# An antibody Fv against the IspD surface

The surface covered by this binder combined a target's N-terminal segment, neighboring loops and adjoining helices, with hydrophobic side chains lying among several lysines. It belonged to 2-C-methyl-D-erythritol 4-phosphate cytidylyltransferase (IspD) from Wigglesworthia glossinidia brevipalpis. All structures and outcomes described here were computed, and none was measured in a laboratory.

Target sequence: MINHPEIIVIFPAAGIGKRMGYKYPKQYIKIKNKTILEHSISLFIDKIYVKKILIAINKKDYWFNKLSILKNKKINIVIGGKSRTESVISALKFVSKVDWVLVHDAVRPCLHKNDLNKLLKVINISPFGAILAAPIYDTVKKSYGNFISHTIKRNKLWRALTPQLFNLKILINCLKIITSKGEIITDESSALEKCGYKLNLVHGRSDNIKITYPEDLNFANFFINNIKE

Starting Fv: VH: QVQLVQSGAEVKKPGSSVKVSCKASGGMFSSYAMHWVRQAPGQGLEWIGSIIPIFGIAEYNQKFKDKATITADESTNTAYMELSSLRSEDTAVYYCARQSYRGSEYLFDYWGQGTLVTVSS VL: DIQMTQSPSTLSASVGDRVTITCSASSSISNMHWYQQKPGKAPKLLIYAASSLESGVPARFSGSGSGTEFTLTISSLQPDDFATYYCQQHNSKPYTFGQGTKVEVK

The predicted pose of the binder on its target:
Amino acid sequence: MINHPEIIVIFPAAGIGKRMGYKYPKQYIKIKNKTILEHSISLFIDKIYVKKILIAINKKDYWFNKLSILKNKKINIVIGGKSRTESVISALKFVSKVDWVLVHDAVRPCLHKNDLNKLLKVINISPFGAILAAPIYDTVKKSYGNFISHTIKRNKLWRALTPQLFNLKILINCLKIITSKGEIITDESSALEKCGYKLNLVHGRSDNIKITYPEDLNFANFFINNIKE
Amino acid sequence: QVQLVQSGAEVKKPGSSVKVSCKASGGMFSSYAMHWVRQAPGQGLEWIGSIIPIFGIAEYNQKFKDKATITADESTNTAYMELSSLRSEDTAVYYCARQSYRGSEYLFDYWGQGTLVTVSS
Amino acid sequence: DIQMTQSPSTLSASVGDRVTITCSASSSISNMHWYQQKPGKAPKLLIYAASSLESGVPARFSGSGSGTEFTLTISSLQPDDFATYYCQQHNSKPYTFGQGTKVEVK
């Protein structure tokens, strides 16, 4: 008997958001009476293929316990680390009995369901995984101090988005290998790259923004209005 | 509003097959489980199986594993159930029902209007 | 398979009566629902998770119970409430329904 794929979703949410200028983590800023974190989770909650949602929070997080989303049986918390990658590793310790994992930014509240669906279809064609990505349209400059060094050719360059989809066993294995060697990695997908695995690029929407600066709140407010249910 | 609209009633001879359709309107299709439930005349409700369209893999009640084939077409937001080797006891109203998650539990929140399949010589 | 047994099978009642329908599961369950079905119509979700009212369902409907024993109560029966009621477990596959309880006018 073949069962539907089951997926665990990991939200690294241990950051403090210094660039936003707030006294509390930016994922708890409200847009339309819900926190950015709640908006980022909402698309995944009602999916039958989502077995569990793991949210990695800061050990000094005093805000998560106030959210009504804690009452949802799919929601579980773990204590994250100093980096996004450490937070994902901490969450992976509690993941079992699934073949696939999604990792999604806690501050990307504008994901469209069609992008999620396109990403998940990679399960049918790849043993490894994929990321959502969008083309870079602006000219890219490399700096040297405060000066332009040179222009980087932007064709074949992509902005990495989330969610990102990984084969669970491969991701855990790659992270163990990288960590045992003491290597520094920038994200989870780079661990698979360093282990020689080819991840698919899935073309996602450019309005799947990561809230990083105060002005992004206005964009997110607009884009959330345009997400069709 | 979300609606599930099923194909019309069918009259079939024993030994033939029938394919019932269930079209979802309102864009609530690909990532939701679509279930099939039957109700024989004057009888209760019986779960047949389900599909999640984005994966294309169906699950079946063991009783119906060799009787029913469930498929989905994302391009038309339509689920299908084919019943094979029809017999008179397959006469029933066949419903599609959408599975949703509410209050931390799964449930059937929307139902199609039903399709009567009558098997007689 | 988890068997769901409803009692009574048929119930005659008058407008204003308090109506009680019971549903018994063959093993302990935590996820069960009640549906209402009128003749020629599809079932309609009434109560989910044993006790939570679906949006738009009148407050005269209530559900209770846990484990193996569940109850649907209509506190004051109205003309719109003459229908067949089904309990359903969504705890494990195959999902199963009770045989139904027909509430008809006395």
């Amino acid at each position: 008997m073949i069962n539907h794929p089951e997926i665990i979703v990991i939200f690294p949410a241990a950051g403090i958001g210094k660039r936003m200028g707030y006294k509390y983590p930016k994922q708890y800023i409200k847009i339309k009476n819900k926190t950015i974190l709640e908006h980022s989770i909402s698309l995944f909650i009602d999916k039958i293929y989502v077995k569990k949602i793991l949210i990695a929070i800061n050990k000094k997080d005093y805000w998560f316990n106030k959210l009504s989303i804690l009452k949802n049986k799919k929601i579980n918390i773990v204590i994250g680390g100093k980096s996004r990658t450490e937070s994902v590793i901490s969450a992976l310790k509690f993941v079992s009995k699934v073949d696939w994992v999604l990792v999604h930014d806690a501050v990307r509240p504008c994901l469209h369901k069609n992008d999620l669906n396109k990403l998940l279809k990679v399960i049918n064609i790849s043993p490894f995984g994929a990321i959502l990505a969008a083309p870079i349209y602006d000219t890219v400059k490399k700096s040297y101090g405060n000066f332009i060094s040179h222009t980087i050719k932007r064709n074949k360059l992509w902005r990495a988005l989330t969610p990102q989809l990984f084969n669970l066993k491969i991701l855990i294995n790659c992270l163990k290998i990288i960590t045992s060697k003491g290597e520094i990695i920038t994200d989870e997908s780079s661990a698979l790259e360093k282990c020689g695995y080819k991840l698919n690029l899935v073309h996602g929407r450019s309005d799947n923004i990561k809230i990083t600066y105060p002005e992004d709140l206005n964009f997110a407010n607009f884009f959330i209005n345009n997400i069709k249910e | 509003q979300v609606q599930l609209v099923q194909s019309g009633a069918e009259v079939k001879k024993p030994g033939s097959s029938v394919k019932v359709s269930c079209k979802a309107s309102g864009g609530m299709f690909s990532s939701y489980a679509m279930h099939w439930v039957r109700q024989a005349p004057g009888q209760g409700l019986e779960w047949i199986g389900s599909i999640i369209p984005i994966f294309g893999i169906a699950e079946y009640n063991q009783k119906f594993k060799d009787k029913a084939t469930i498929t989905a077409d994302e391009s038309t937001n339509t689920a299908y159930m084919e019943l094979s080797s029809l017999r008179s006891e397959d006469t029933a109203v066949y419903y599609c029902a959408r599975q949703s998650y509410r209050g931390s539990e799964y449930l059937f929140d929307y139902w199609g209007q039903g399709t009567l399949v009558t098997v007689s010589s | 398979d988890i068997q769901m047994t409803q009692s009574p099978s048929t119930l005659s009642a008058s407008v204003g009566d308090r109506v009680t329908i019971t549903c018994s599961a063959s093993s302990s369950i935590s996820n069960m629902h009640w549906y209402q079905q009128k003749p020629g119509k599809a079932p309609k979700l009434l109560i989910y998770a044993a006790s939570s009212l679906e949006s738009g369902v009148p407050a005269r409907f209530s559900g209770s119970g846990s484990g193996t024993e569940f109850t649907l109560t209509i506190s004051s029966l109205q003309p719109d409430d003459f229908a067949t009621y089904y309990c359903q477990q969504h705890n494990s596959k195959p999902y199963t329904f009770g045989q139904g309880t027909k509430v008809e006018v006395k």

HC and LC denote the binder's heavy and light chains, each numbered sequentially rather than by an antibody scheme. Each variant was made from, and compared with, the baseline, meaning the best design up to that point.

## HC S31I

HC S31, in CDR-H1, rested against target K47. With isoleucine in its place, predicted binding went down sharply. The variant could not be placed reliably on the target, perhaps because a branched hydrocarbon made a poor neighbor for the charged lysine. The starting design remained the baseline.

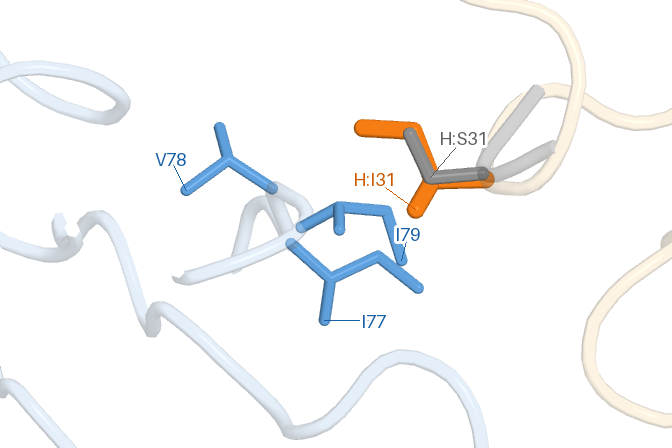
HC S31I, with the earlier binder overlaid on the new pose, showing the old side chain in gray, the new one in orange and target I77, V78 and I79 in blue. Each close-up shows one of several predicted models, with close polar atoms joined by dashes; the discussion ignores those that don't recur across predictions.

## HC I54V

HC I54, in CDR-H2, lay against target Y49, N117 and L120. For the valine variant, the modelled strength of binding shrank. No dependable pose emerged, but valine is one carbon smaller and may have left this largely hydrophobic patch underfilled. Isoleucine stayed.

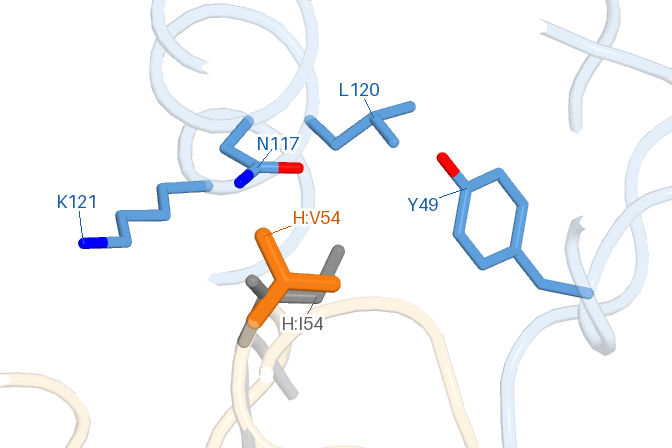
HC I54V with target Y49, N117, L120 and K121.

## HC I54L

The same isoleucine, with its three target neighbors, was next replaced by leucine. This variant was predicted to bind more strongly than the baseline. Leucine kept all three contacts and also reached target K121. It has the same size as isoleucine but branches farther from the backbone, so shape probably made the difference. HC I54L was carried forward.

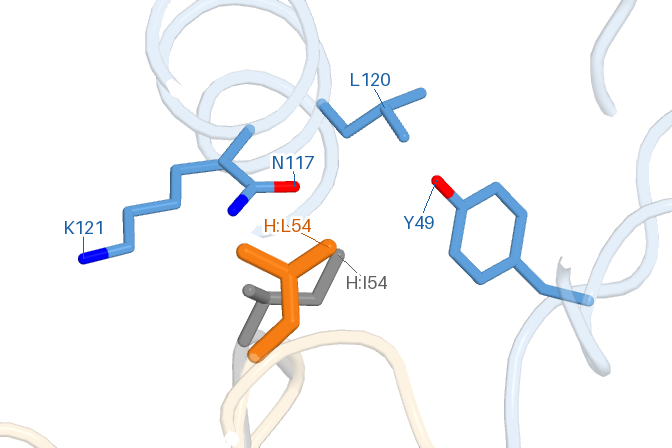
HC I54L with target Y49, N117, L120 and K121.

## HC Y32N

HC Y32, in CDR-H1, formed a hydrogen bond to target D46. Substituting asparagine did essentially nothing to computed binding. The new side chain only grazed target I48. Elsewhere, HC E59 gained a hydrogen bond to target H4, HC Y106 traded its bond to target K74 for one to the I48 backbone, and HC Q99 lost contact with I48. The bond to D46 seemed dispensable, or was offset by these shifts. The baseline was unchanged.

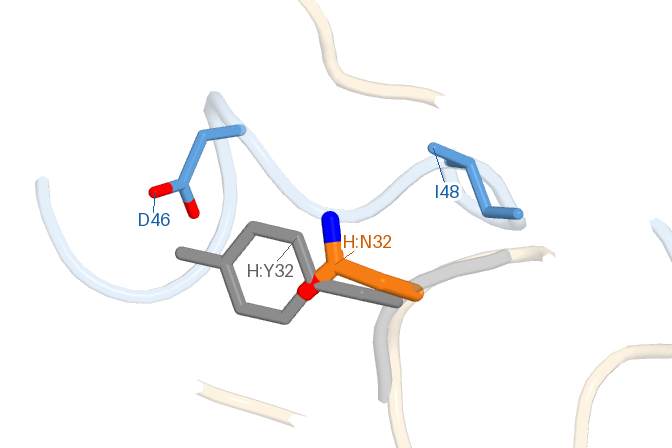
HC Y32N with target D46 and I48.

## HC S50Y+S104L

HC S50, in CDR-H2, had no steady target contact, whereas HC S104, in CDR-H3, touched target K73 and hydrogen-bonded to its backbone. With tyrosine and leucine in their respective places, predicted affinity was far lower, and the pair was dropped. The complex had no reliable geometry. Leucine lacks serine's hydrogen-bonding hydroxyl and tyrosine demands much more room, so this variant alone could not assign the loss to either.

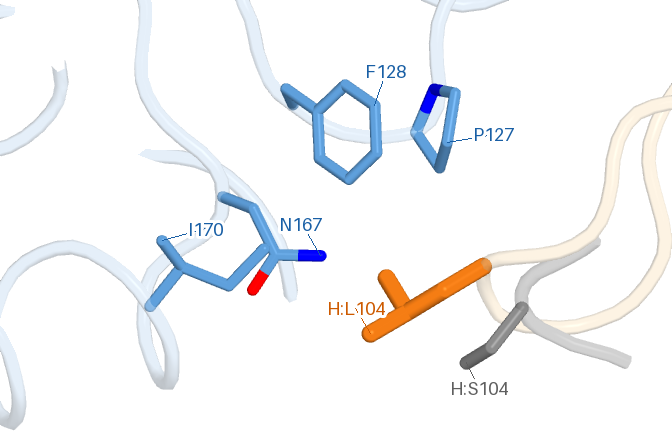
HC S104L with target P127, F128, N167 and I170, the earlier binder overlaid on the new pose.

## HC M28T+S50Y

Threonine replaced HC M28, a CDR-H1 residue that only brushed target K113, while tyrosine again replaced the unengaged HC S50. The predicted outcome for binding was an improvement. HC T28 hydrogen-bonded to target K113. HC Y50 hydrogen-bonded to target H4 and lay against H4 and I48, although HC Q99 lost its contact with I48.

Both new side chains found partners, so the credit could not be divided. The tolerance of tyrosine here did suggest that HC S104L had caused the preceding loss. Both substitutions entered the baseline.

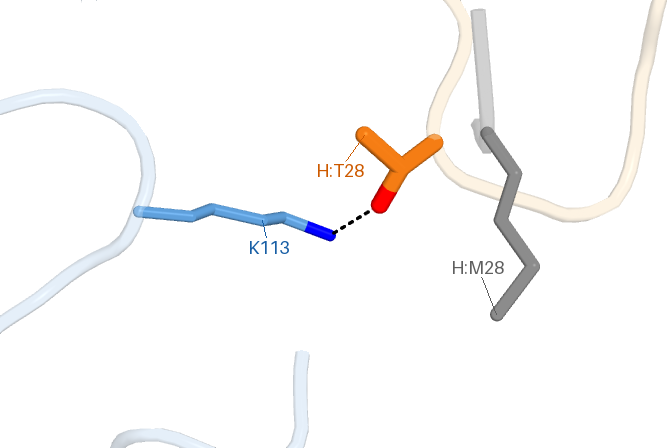
HC M28T with target K113.

## HC I57N

HC I57, in CDR-H2, leaned on target N3 and H4. With asparagine there, predicted binding stayed about level. The new residue kept both neighbors, added target I2 and hydrogen-bonded to the N3 backbone. HC Y60 and Y106 gained contacts with target M1 and K74, respectively, while contact with target Y49 passed from HC L54 to HC I52. The added contacts brought no evident benefit, possibly because an amide must shed water to make them. Isoleucine was retained.

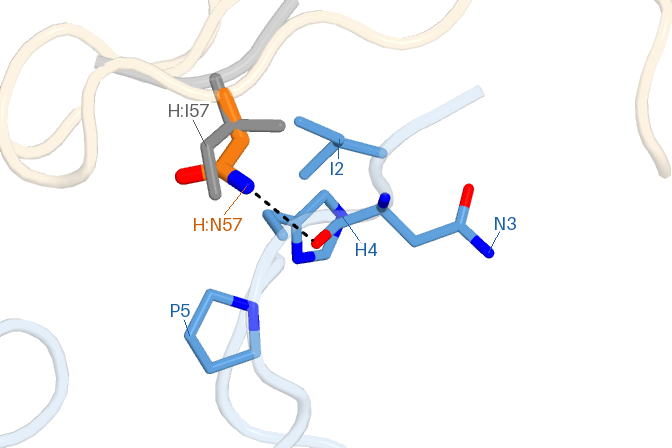
HC I57N with target I2, N3, H4 and P5.

## HC S31E+F55S

HC S31 touched target K47, and the ring of HC F55, in CDR-H2, sat against target P5, Y49 and L120. When they became glutamate and serine, the computed strength of binding fell steeply. No trustworthy pose was obtained. Removing the ring from its hydrophobic neighbors was a plausible cause, although the glutamate might also have contributed. Neither substitution was kept.

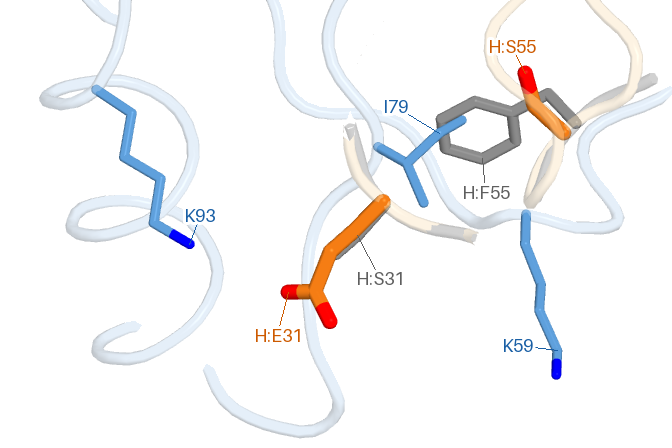
HC S31E+F55S with target K59, I79 and K93, the earlier binder overlaid on the new pose.

## HC S31D + LC K93Y

Aspartate replaced HC S31 beside target K47, and tyrosine replaced LC K93, a CDR-L3 residue in marginal contact with target H4. The variant was modelled as binding more strongly than the baseline. HC D31 formed a salt bridge with target K47, and LC Y93 settled against target I2. HC A33 also gained contact with target I48, while HC E59 reached target I2 and hydrogen-bonded to the N3 backbone. Charge pairing and fuller coverage of the N-terminus could each have helped, and both substitutions were carried forward.

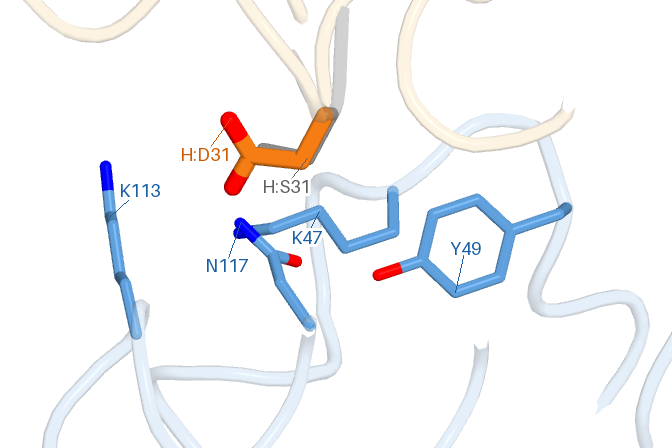
HC S31D with target K47, Y49, K113 and N117.

## HC D31K

HC D31, now salt-bridged to target K47, was changed to lysine. The substitution greatly reduced predicted binding and left the pose uncertain. Repulsion between the two lysines was the likely reason. Together with the isoleucine result, this suggested a position suited to a small polar or acidic side chain. Aspartate stayed.

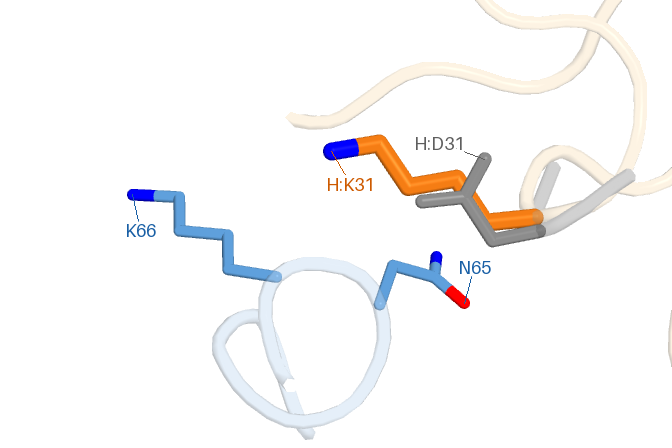
HC D31K with target N65 and K66, the earlier binder overlaid on the new pose.

## HC I57Y+Y101D

HC I57 touched target N3 and H4. HC Y101, in CDR-H3, spanned target I45, D46, N72 and K74, with a hydrogen bond to N72. With tyrosine at the first position and aspartate at the second, expected affinity was far below that of the baseline.

HC Y57 contacted target I2, N3 and H4 and hydrogen-bonded to the I2 backbone. HC D101 touched target D46 and formed a salt bridge with K74, but no longer reached I45 or N72. HC D31 gained target Y49, whereas HC A33 and Y50 lost their packing against target I48, and Y50 also against H4. A salt bridge may have been a poor exchange for a broad aromatic surface, or the bulkier HC Y57 may have displaced its neighbors. The pair was set aside.

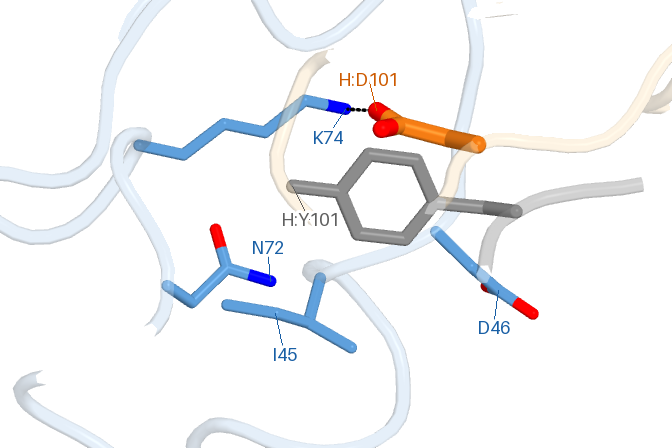
HC Y101D with target I45, D46, N72 and K74.

## HC F55D

HC F55, lying against target P5, Y49 and L120, was changed on its own to aspartate. The computed outcome for binding was a large decline. No convincing pose remained, probably because a short, charged group could not replace a ring among nonpolar neighbors. Loss of the ring would also account for the earlier result with HC S31E+F55S. Phenylalanine was retained.

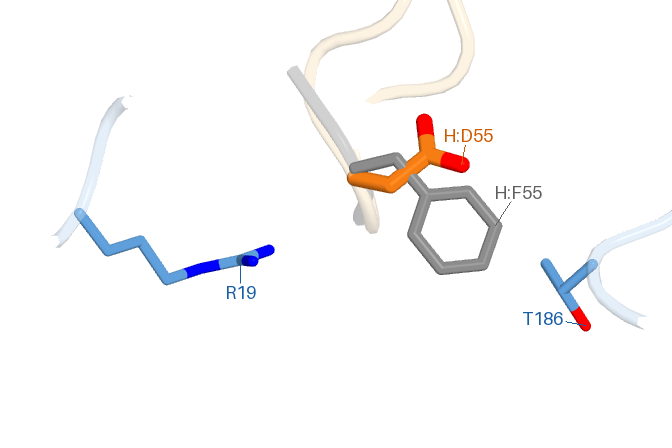
HC F55D with target R19 and T186, the earlier binder overlaid on the new pose.

## HC Y50V+Y106G

Both tyrosines touched target I48. HC Y50 also contacted and hydrogen-bonded to target H4, while HC Y106, in CDR-H3, bonded to target K74 and the K47 backbone. With valine and glycine in their places, predicted binding went down markedly. Neither new residue held a steady contact. HC L54 lost target Y49, and HC E59 lost hydrogen bonds to target N3 and H4. New contacts from HC F55, Q99 and Y101 apparently could not compensate, though the cost of each missing ring was not separated. The baseline stood.

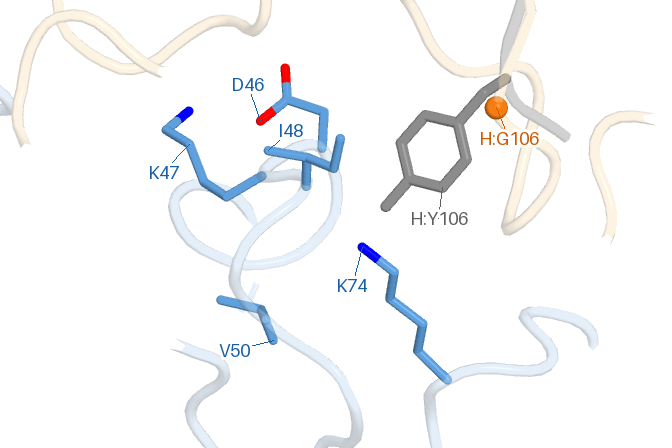
HC Y106G with target D46, K47, I48, V50 and K74.

## HC D31S+L54N

HC D31 paired with target K47, and HC L54 lay against target Y49, N117, L120 and K121. When they became serine and asparagine, the modelled strength of binding shrank greatly, and the binder could not be positioned with confidence. Earlier baselines had tolerated serine at HC 31, so suspicion fell on the polar amide at the hydrophobic patch, although losing the salt bridge may have added to the effect. Neither substitution was adopted.

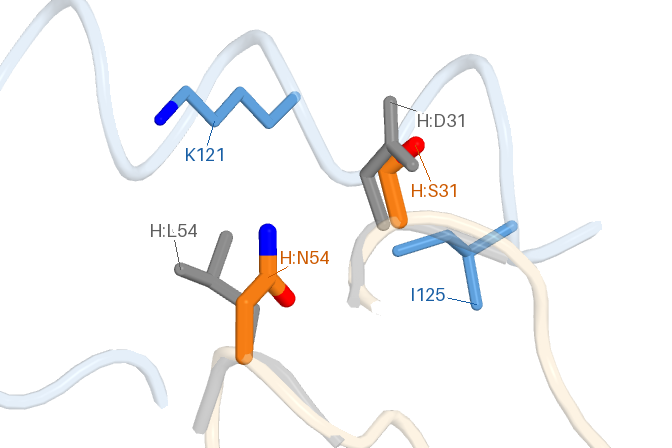
HC D31S+L54N with target K121 and I125, the earlier binder overlaid on the new pose.

## The final design

The best design was the variant produced by HC S31D + LC K93Y, carrying in all HC M28T+S31D+S50Y+I54L and LC K93Y. Its interface was modelled with confidence, and its predicted binding was far better than that of the start.

Final Fv: VH: QVQLVQSGAEVKKPGSSVKVSCKASGGTFSDYAMHWVRQAPGQGLEWIGYIIPLFGIAEYNQKFKDKATITADESTNTAYMELSSLRSEDTAVYYCARQSYRGSEYLFDYWGQGTLVTVSS VL: DIQMTQSPSTLSASVGDRVTITCSASSSISNMHWYQQKPGKAPKLLIYAASSLESGVPARFSGSGSGTEFTLTISSLQPDDFATYYCQQHNSYPYTFGQGTKVEVK

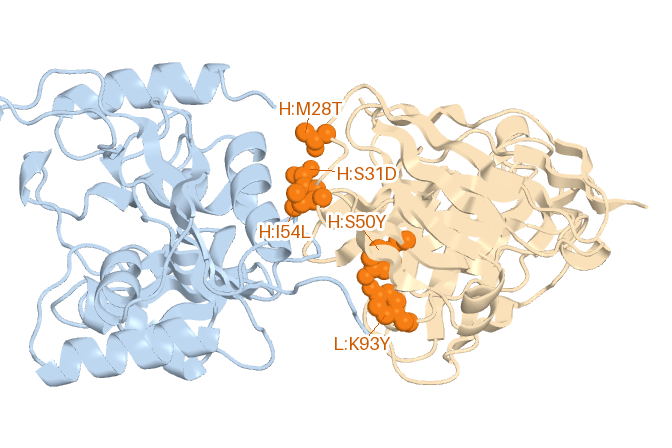
The whole final complex, with the target pale blue, the binder pale orange and the side chains that differ from the start as orange spheres.

## What this target wants from a binder

The predictions favored hydrophobic side chains against target Y49 and L120: phenylalanine at HC 55, and leucine ahead of isoleucine and valine at HC 54. They also favored designs with tyrosines at HC 50, 101 and 106, combining broad contact with hydrogen bonds around target H4, I48, N72 and K74, although these positions were only changed in pairs.

The target's lysines were met by polar or acidic partners: HC D31 at K47, HC T28 at K113, HC S104 and E105 at K73, and HC E74 at K121. The two glutamates were never varied. LC Y93 extended coverage to target I2, while HC 32 and 57 each accepted asparagine with little effect.

The predictions disfavored a positive charge or a branched hydrocarbon at HC 31, small or polar residues at HC 54 and 55, and variants that removed HC S104 or the tyrosines at HC 50, 101 and 106.